# Minibinder design review: an ABM domain-containing protein

## The starting interface

The target is an ABM domain-containing protein, possibly one domain of a longer chain, and the starting design is an 83-residue minibinder.

Target sequence: MITEIATLRIDSAKSAEFEAAVAAAATYFKADAGCHGMSLEKVIEDPGVYNLRVLWETVEAHTVGFRGSDNFQQWRALAGPFFIEPPKVVHCETVGNYF

Starting design: QNNFYMSLEVKNAIIFLDAAFESYKRNPGELERIIRIYVNILENFDAEDLEEGLKVIEKFDEEERKLMRKILEKAIKRVKKKQ

Predicted structure:
Amino acid sequence: MITEIATLRIDSAKSAEFEAAVAAAATYFKADAGCHGMSLEKVIEDPGVYNLRVLWETVEAHTVGFRGSDNFQQWRALAGPFFIEPPKVVHCETVGNYF
Amino acid sequence: QNNFYMSLEVKNAIIFLDAAFESYKRNPGELERIIRIYVNILENFDAEDLEEGLKVIEKFDEEERKLMRKILEKAIKRVKKKQ
């Protein structure tokens, strides 16, 4: 298991609509066999910035499997119009669960 | 012939309408907020695509179709008012 963290910037005036679009698109992540969790975090200090956190089996489950799928195209169709710049993506491994 | 094939835009409108009903099921007390949000999303669609959506939703159960129609009709009214 690894965690994708995608930093997304949108027009903060459209936050409710963006959050609704991400919720609608969650089914496309859930349908991907390599995906095991998805959440959206709004950055409190910088309105219009969000972190999308996705649990993948491997980096390749995200970057090859999901991104090469029709499910990715549907995600992009629903959420992509809100992005005012390209998503910034990193992949993380858990080094500890402390409590 | 274009009406024979559902466009991506009509498919996306239906996906949003289904999500609106799912949101209503989870939070029935939020109905007016849910309607407002999804009307705001759909007002960016063309009126022709939204009107095609009215035909497509006829296949849904009465309970779901009722909410979907309300959202679509409000969005169509806004889009036509802007023109």

All structures and effects described here come from computation and may not reflect real binding.

The binder lays two helices against a helical, alanine-rich face of the target. From helix 1, N12, I15, F16 and A19 together cover target A21, A24, Y28 and L78. From helix 2, I37, Y38 and I41 cover target A16, E17 and A20, while N40 hydrogen-bonds to target E17.

Each mutant is built on the running best and compared with it. Changes always refer to binder residues.

## The two contact helices

The bottom line on A19F with I37N is much poorer predicted binding. Binder A19 sits against target A24, and I37 against target A16 and E17, but the mutant has no reliable placement. A ring may not fit at 19, or an amide may be a poor substitute for nonpolar packing at 37.

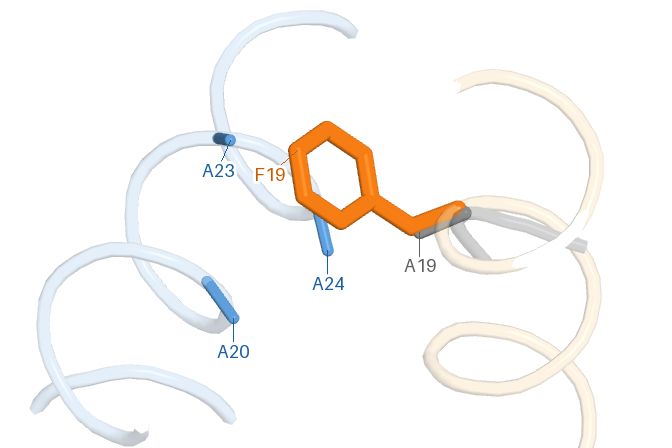
A19F overlaid on the earlier pose near target A20, A23 and A24, with the old side chain gray, the new one orange and target residues blue, as in all close-ups. Here and below, any dashes link polar atoms that lie close in one sampled model; the text counts only contacts that most of the models share.

It would seem that L8P, Y38F and N44R leave predicted affinity far higher, making this the running best. Binder R44 reaches target F82, where asparagine had no steady contact, despite the like charge of target K14 nearby. F38 stays on target A20, and P8 gives up leucine's faint touch on target Q74. Binder N12 and I15 now engage that glutamine, while F16 leaves target A24. Arginine's reach may help, but the three changes share the credit.

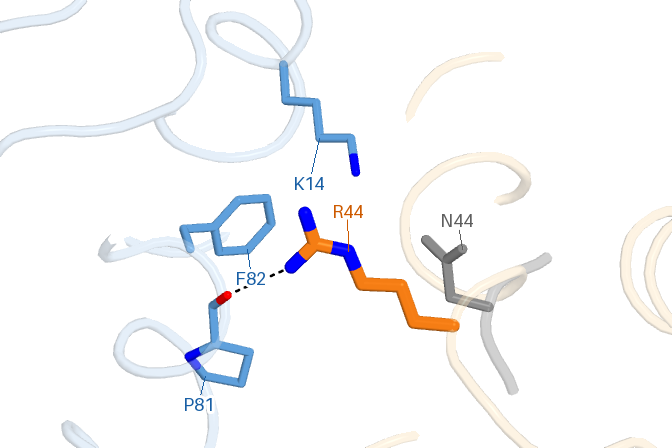
N44R beside target K14, P81 and F82.

In the I37V, N40R mutant, modelled binding is greatly diminished. The shorter V37 keeps target A16 but loses E17. R40 lies against target E17 without asparagine's hydrogen bond, and binder N12 and I15 let go of target Q74. An opposite charge apparently does not make up for these losses.

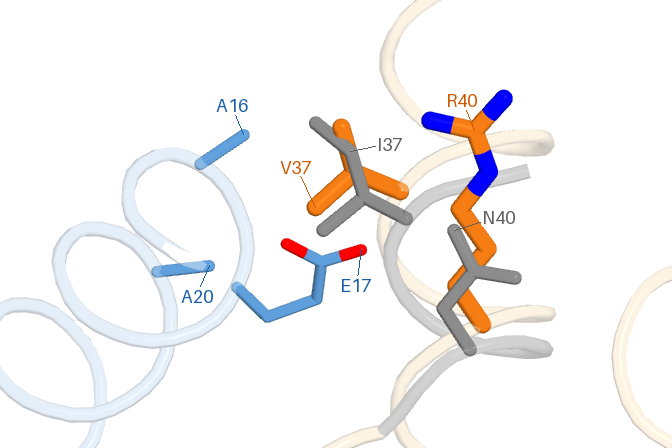
I37V and N40R beside target A16, E17 and A20.

With F16L and I41V in place, the binder is expected to bind better, and both changes carry forward. L16 trades target A21 for A24 and keeps L78, while V41 stays on target E17. Binder I15 leaves target Q74 and L78, but new hydrogen bonds link N12 to target Y28 and the Q74 backbone, and the P8 backbone to Q74. The smaller side chains may let the helices seat more closely.

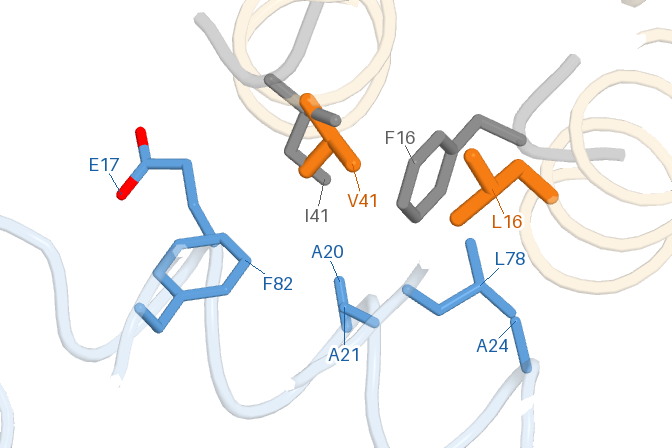
F16L and I41V among target E17, A20, A21, A24, L78 and F82.

## Helix 2 and its neighbors

The R33F mutant is predicted to associate far less readily than the running best. Binder R33 only grazes target A16, whereas F33 lies against target A26, T27 and K30 in a different pose. An exposed aromatic ring at the edge may encourage a competing, poorer arrangement.

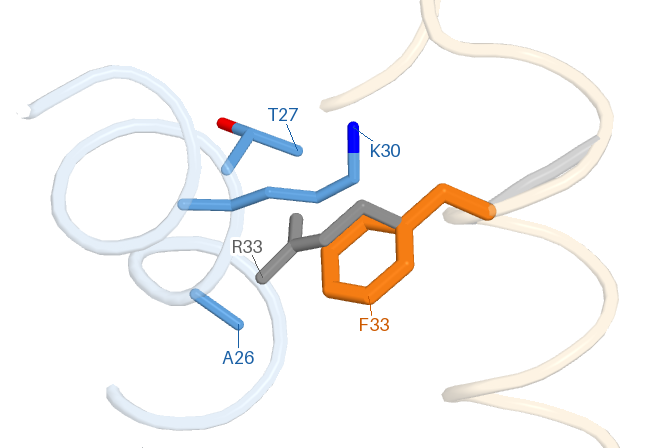
R33F near target A26, T27 and K30, with the old binder overlaid on the new pose.

For F38N, V41D and R44Y, the bottom line is far poorer computed binding. The original side chains rest on target A20, E17 and the P81/F82 pair, respectively, and no dependable pose survives their replacement. Aspartate beside target E17 could be repelled, and N38 offers less nonpolar surface.

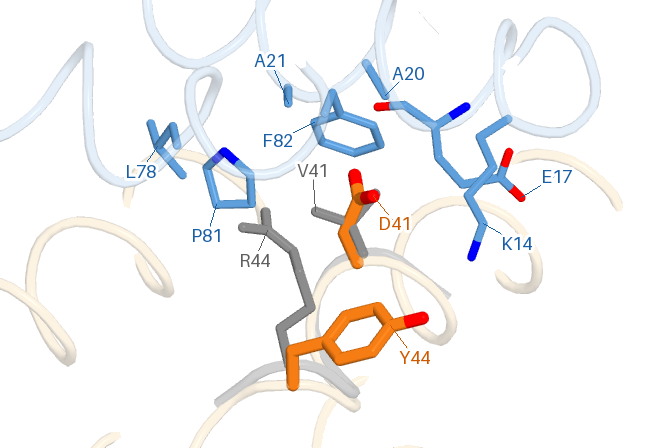
R44Y and V41D overlaid on the earlier pose, near target K14, E17, A20, A21, L78, P81 and F82.

A19E, N40E and R44L appear to leave predicted affinity much lower. The binding mode becomes uncertain. E19 would bring a charge against the methyl group of target A24, E40 would replace a hydrogen-bond donor to target E17 with a like charge, and L44 has less reach toward target P81 and F82.

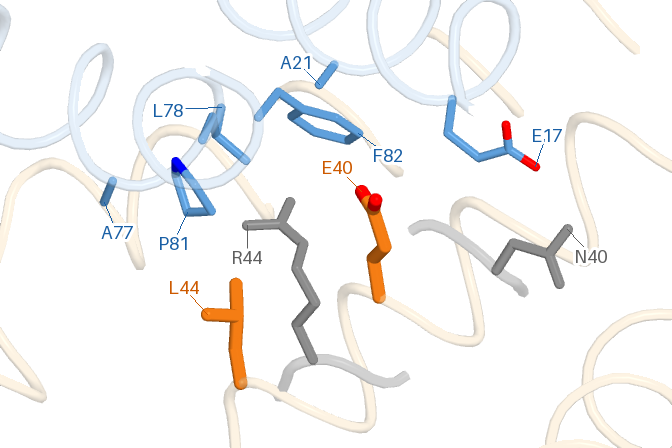
R44L and N40E overlaid on the earlier pose, near target E17, A21, A77, L78, P81 and F82.

In the R33K, I37G, V41A mutant, expected binding is sharply diminished. No clear pose emerges. Lysine keeps the charge at peripheral position 33, but the other changes strip away much of the surface covering target A16 and E17. Glycine may also destabilize helix 2.

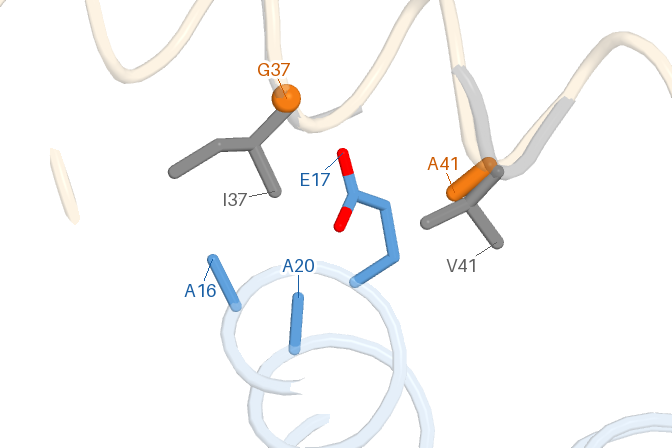
I37G and V41A overlaid on the earlier pose, near target A16, E17 and A20.

## Helix 1 with its helix 2 partners

With N12H, F38W and R44N, the binder is predicted to bind much worse. Its placement is unresolved. Histidine may not reproduce the hydrogen bonds from binder N12 to target Y28 and the Q74 backbone. W38 also adds bulk over target A20, and N44 may fall short of target P81 and F82.

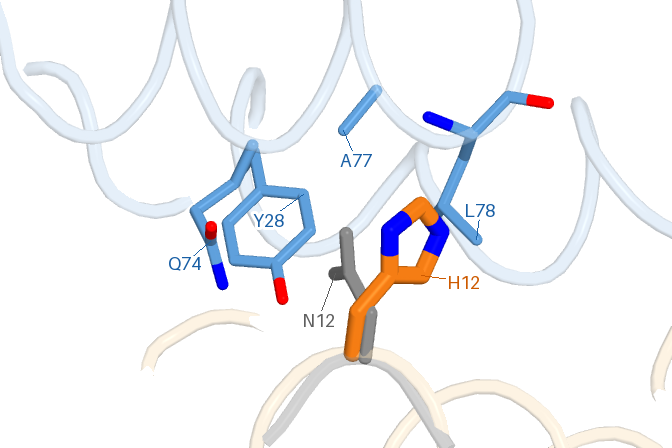
N12H overlaid on the earlier pose, near target Y28, Q74, A77 and L78.

The L16F, I37M mutant is modelled to associate far less readily. It has no trustworthy pose. Earlier designs accommodate F16, so the ring alone is an incomplete explanation. It may fit less well alongside binder V41, or flexible methionine may cover target A16 and E17 less firmly than isoleucine.

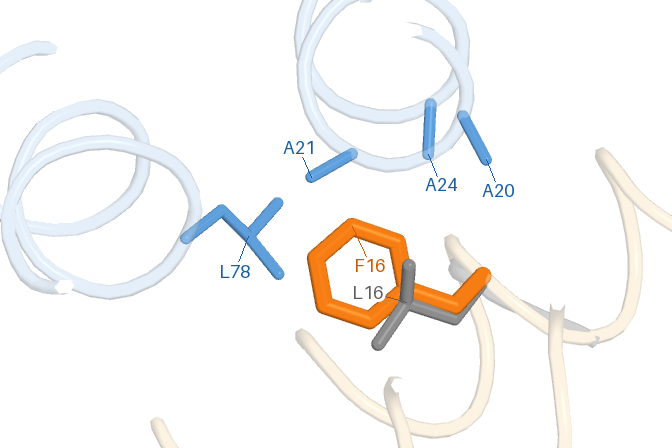
L16F overlaid on the earlier pose, near target A20, A21, A24 and L78.

P8H, I15V and I37H come down to much poorer predicted binding. Without a credible pose, the cause is hard to assign. H8 removes proline's constraint where the binder backbone bonds to target Q74, V15 trims the side chain facing target A24 and T27, and H37 puts a polar ring over target A16 and E17.

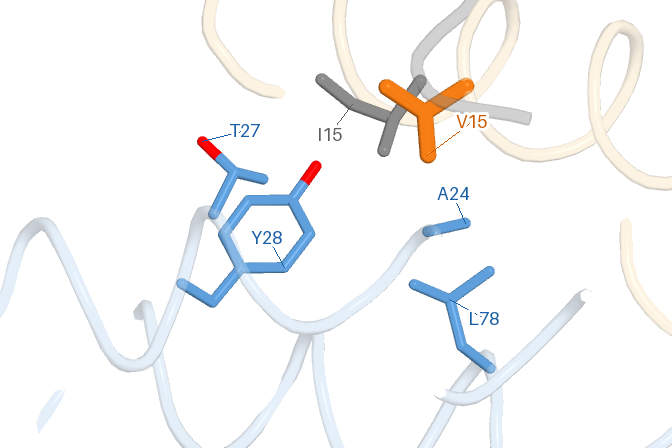
I15V with target A24, T27, Y28 and L78.

L16Q with N40A seems to leave computed affinity far lower. The binder finds no settled position. Glutamine would put a polar group against nonpolar target A24 and L78, while alanine cannot make the side-chain hydrogen bond to target E17.

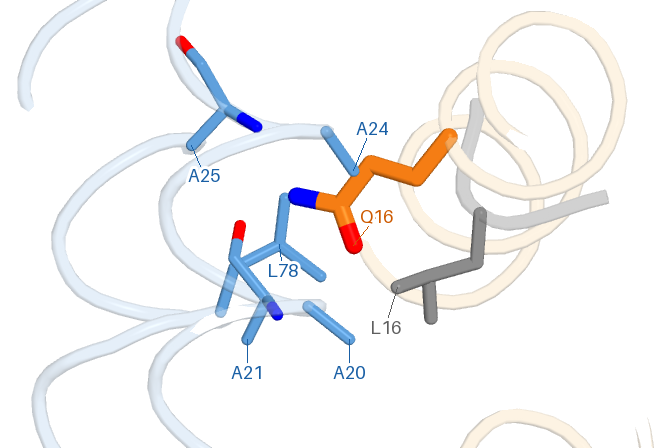
L16Q overlaid on the earlier pose, near target A20, A21, A24, A25 and L78.

## The end of helix 2 and the central patch

In the R44E, F45I mutant, predicted binding is heavily diminished. The pose is again doubtful. E44 shortens the side chain lying on target P81 and F82 and reverses its charge. Binder F45, in the adjoining loop, has no steady target contact, so any effect there may act through the binder's fold.

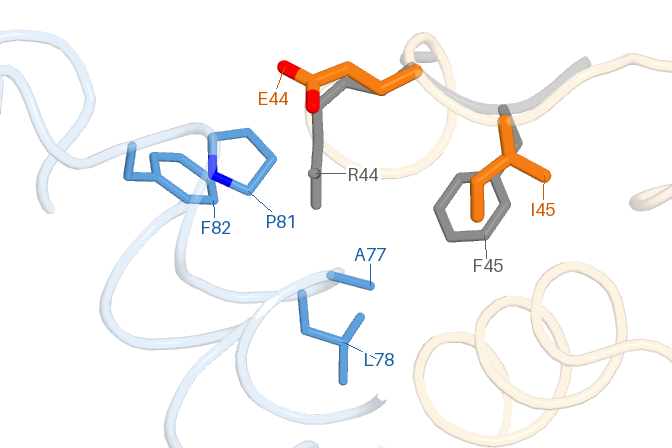
R44E and F45I overlaid on the earlier pose, near target A77, L78, P81 and F82.

With F38Y, the binder is expected to bind about the same, and the running best keeps F38. Either ring rests on target A20, so the hydroxyl seems unimportant. This suggests that the earlier gain owes more to L8P or N44R than to Y38F.

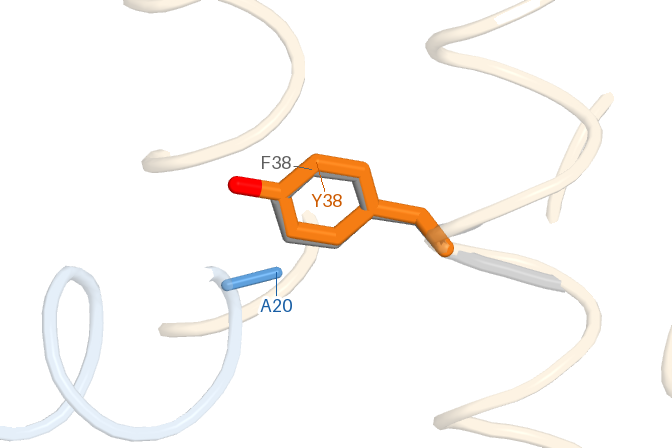
F38Y beside target A20.

The I15A mutant is predicted to associate more readily and becomes the running best. Binder A15 keeps target A24 and exchanges T27 for Y28, while binder A19 gains target A23. Because this change stands alone, the benefit is its own, probably from letting helix 1 lie closer to the target.

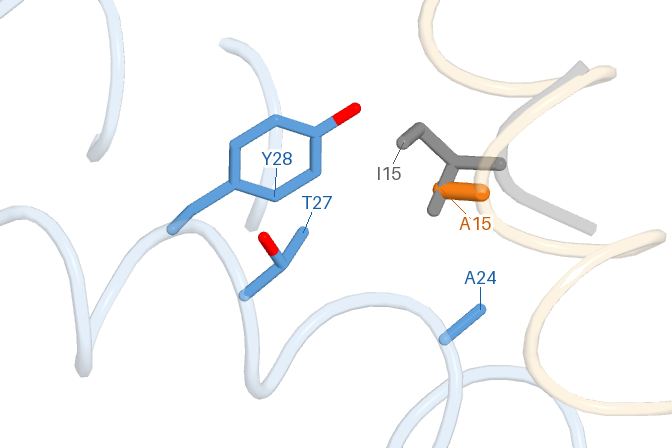
I15A beside target A24, T27 and Y28.

The bottom line on R44W is poorer modelled binding. In the running best, R44 lies on target P81 and hydrogen-bonds to the backbone of target L78. Tryptophan keeps no steady target contact, suggesting that this spot rewards a long, flexible donor over aromatic bulk.

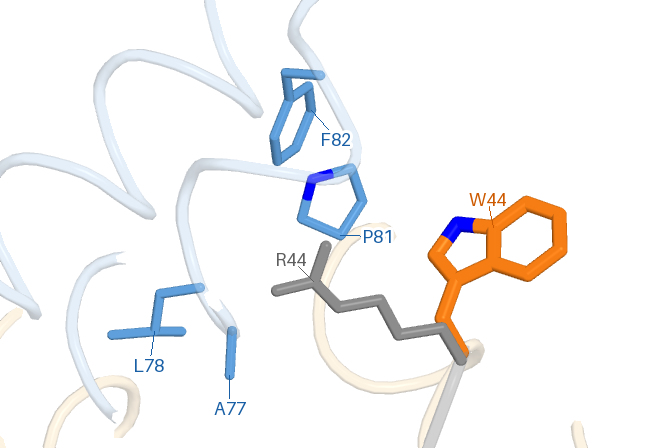
R44W near target A77, L78, P81 and F82.

L16P with R44L appears to leave expected affinity much lower. No convincing complex forms. Proline probably distorts helix 1 where it meets target A24 and L78, and leucine's side chain cannot bond to the target L78 backbone.

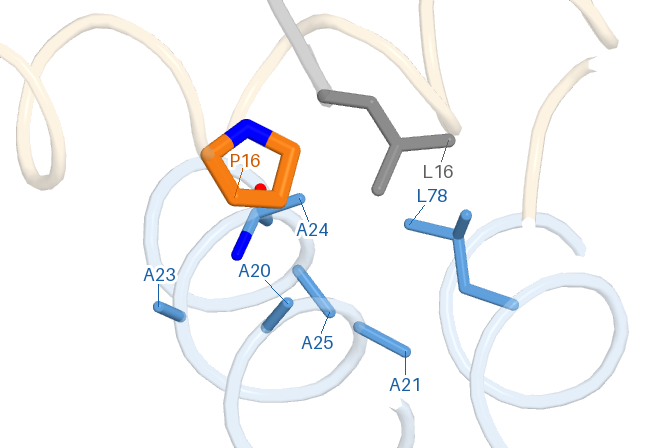
L16P overlaid on the earlier pose, near target A20, A21, A23, A24, A25 and L78.

In the N27E, N40R, K59E mutant, predicted binding is greatly diminished. Binder positions 27, in a loop, and 59, in helix 3, have no steady target contact before or after. R40 abandons target E17 and only brushes Q74. Binder I37 also loses target E17, and N12 loses its packing on target Y28 and its bond to the Q74 backbone. N40R is the likeliest cause, though it is not isolated.

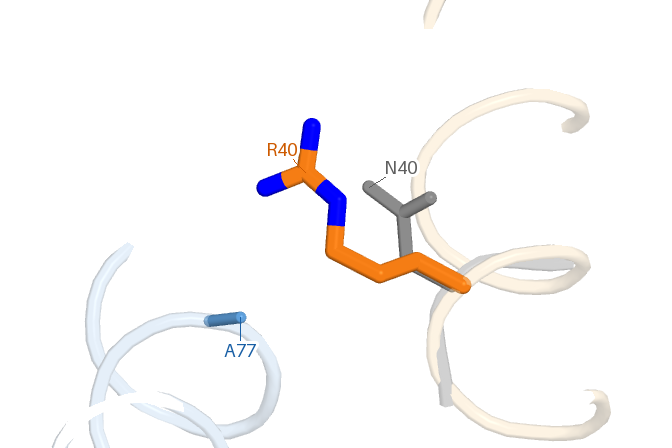
N40R near target A77, with the old binder overlaid on the new pose.

## The resulting interface

The best design overall carries L8P, I15A, F16L, Y38F, I41V and N44R. It has a confidently modelled interface and is predicted to bind far better than the start.

Final design: QNNFYMSPEVKNAIALLDAAFESYKRNPGELERIIRIFVNVLERFDAEDLEEGLKVIEKFDEEERKLMRKILEKAIKRVKKKQ

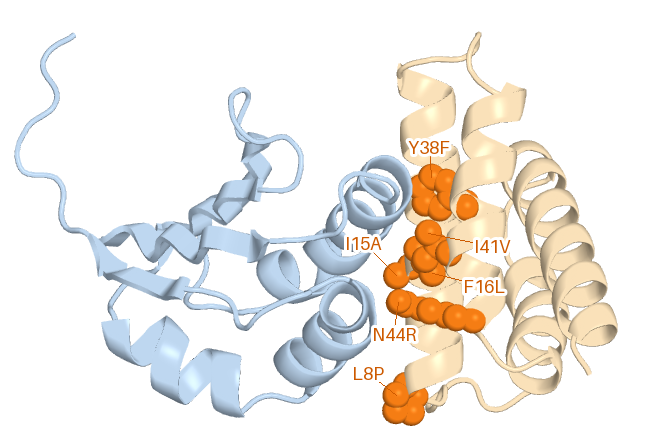
The whole final complex, with the target pale blue, the binder pale orange and side chains that differ from the start as orange spheres.

## What this target wants

On binder helix 1, the predictions favor compact nonpolar side chains: alanine at 15 and 19 over target A23, A24 and Y28, and leucine at 16 against target A24 and L78. Binder N12 anchors this patch through hydrogen bonds to target Y28 and Q74, supported by backbone bonds from binder P8 and K11.

On binder helix 2, they favor branched nonpolar I37 and V41 over the target's A16/E17 patch, phenylalanine or tyrosine at 38 over target A20, and a short donor, N40, for target E17. Arginine at 44 reaches target P81 and the L78 backbone.

The clearest things to avoid are phenylalanine at binder position 33 and tryptophan at 44, each tested alone. Combined changes give more tentative warnings against replacing binder I37 or N40, placing acids beside target E17, using glutamine or proline at 16, and adding bulk or charge at 19.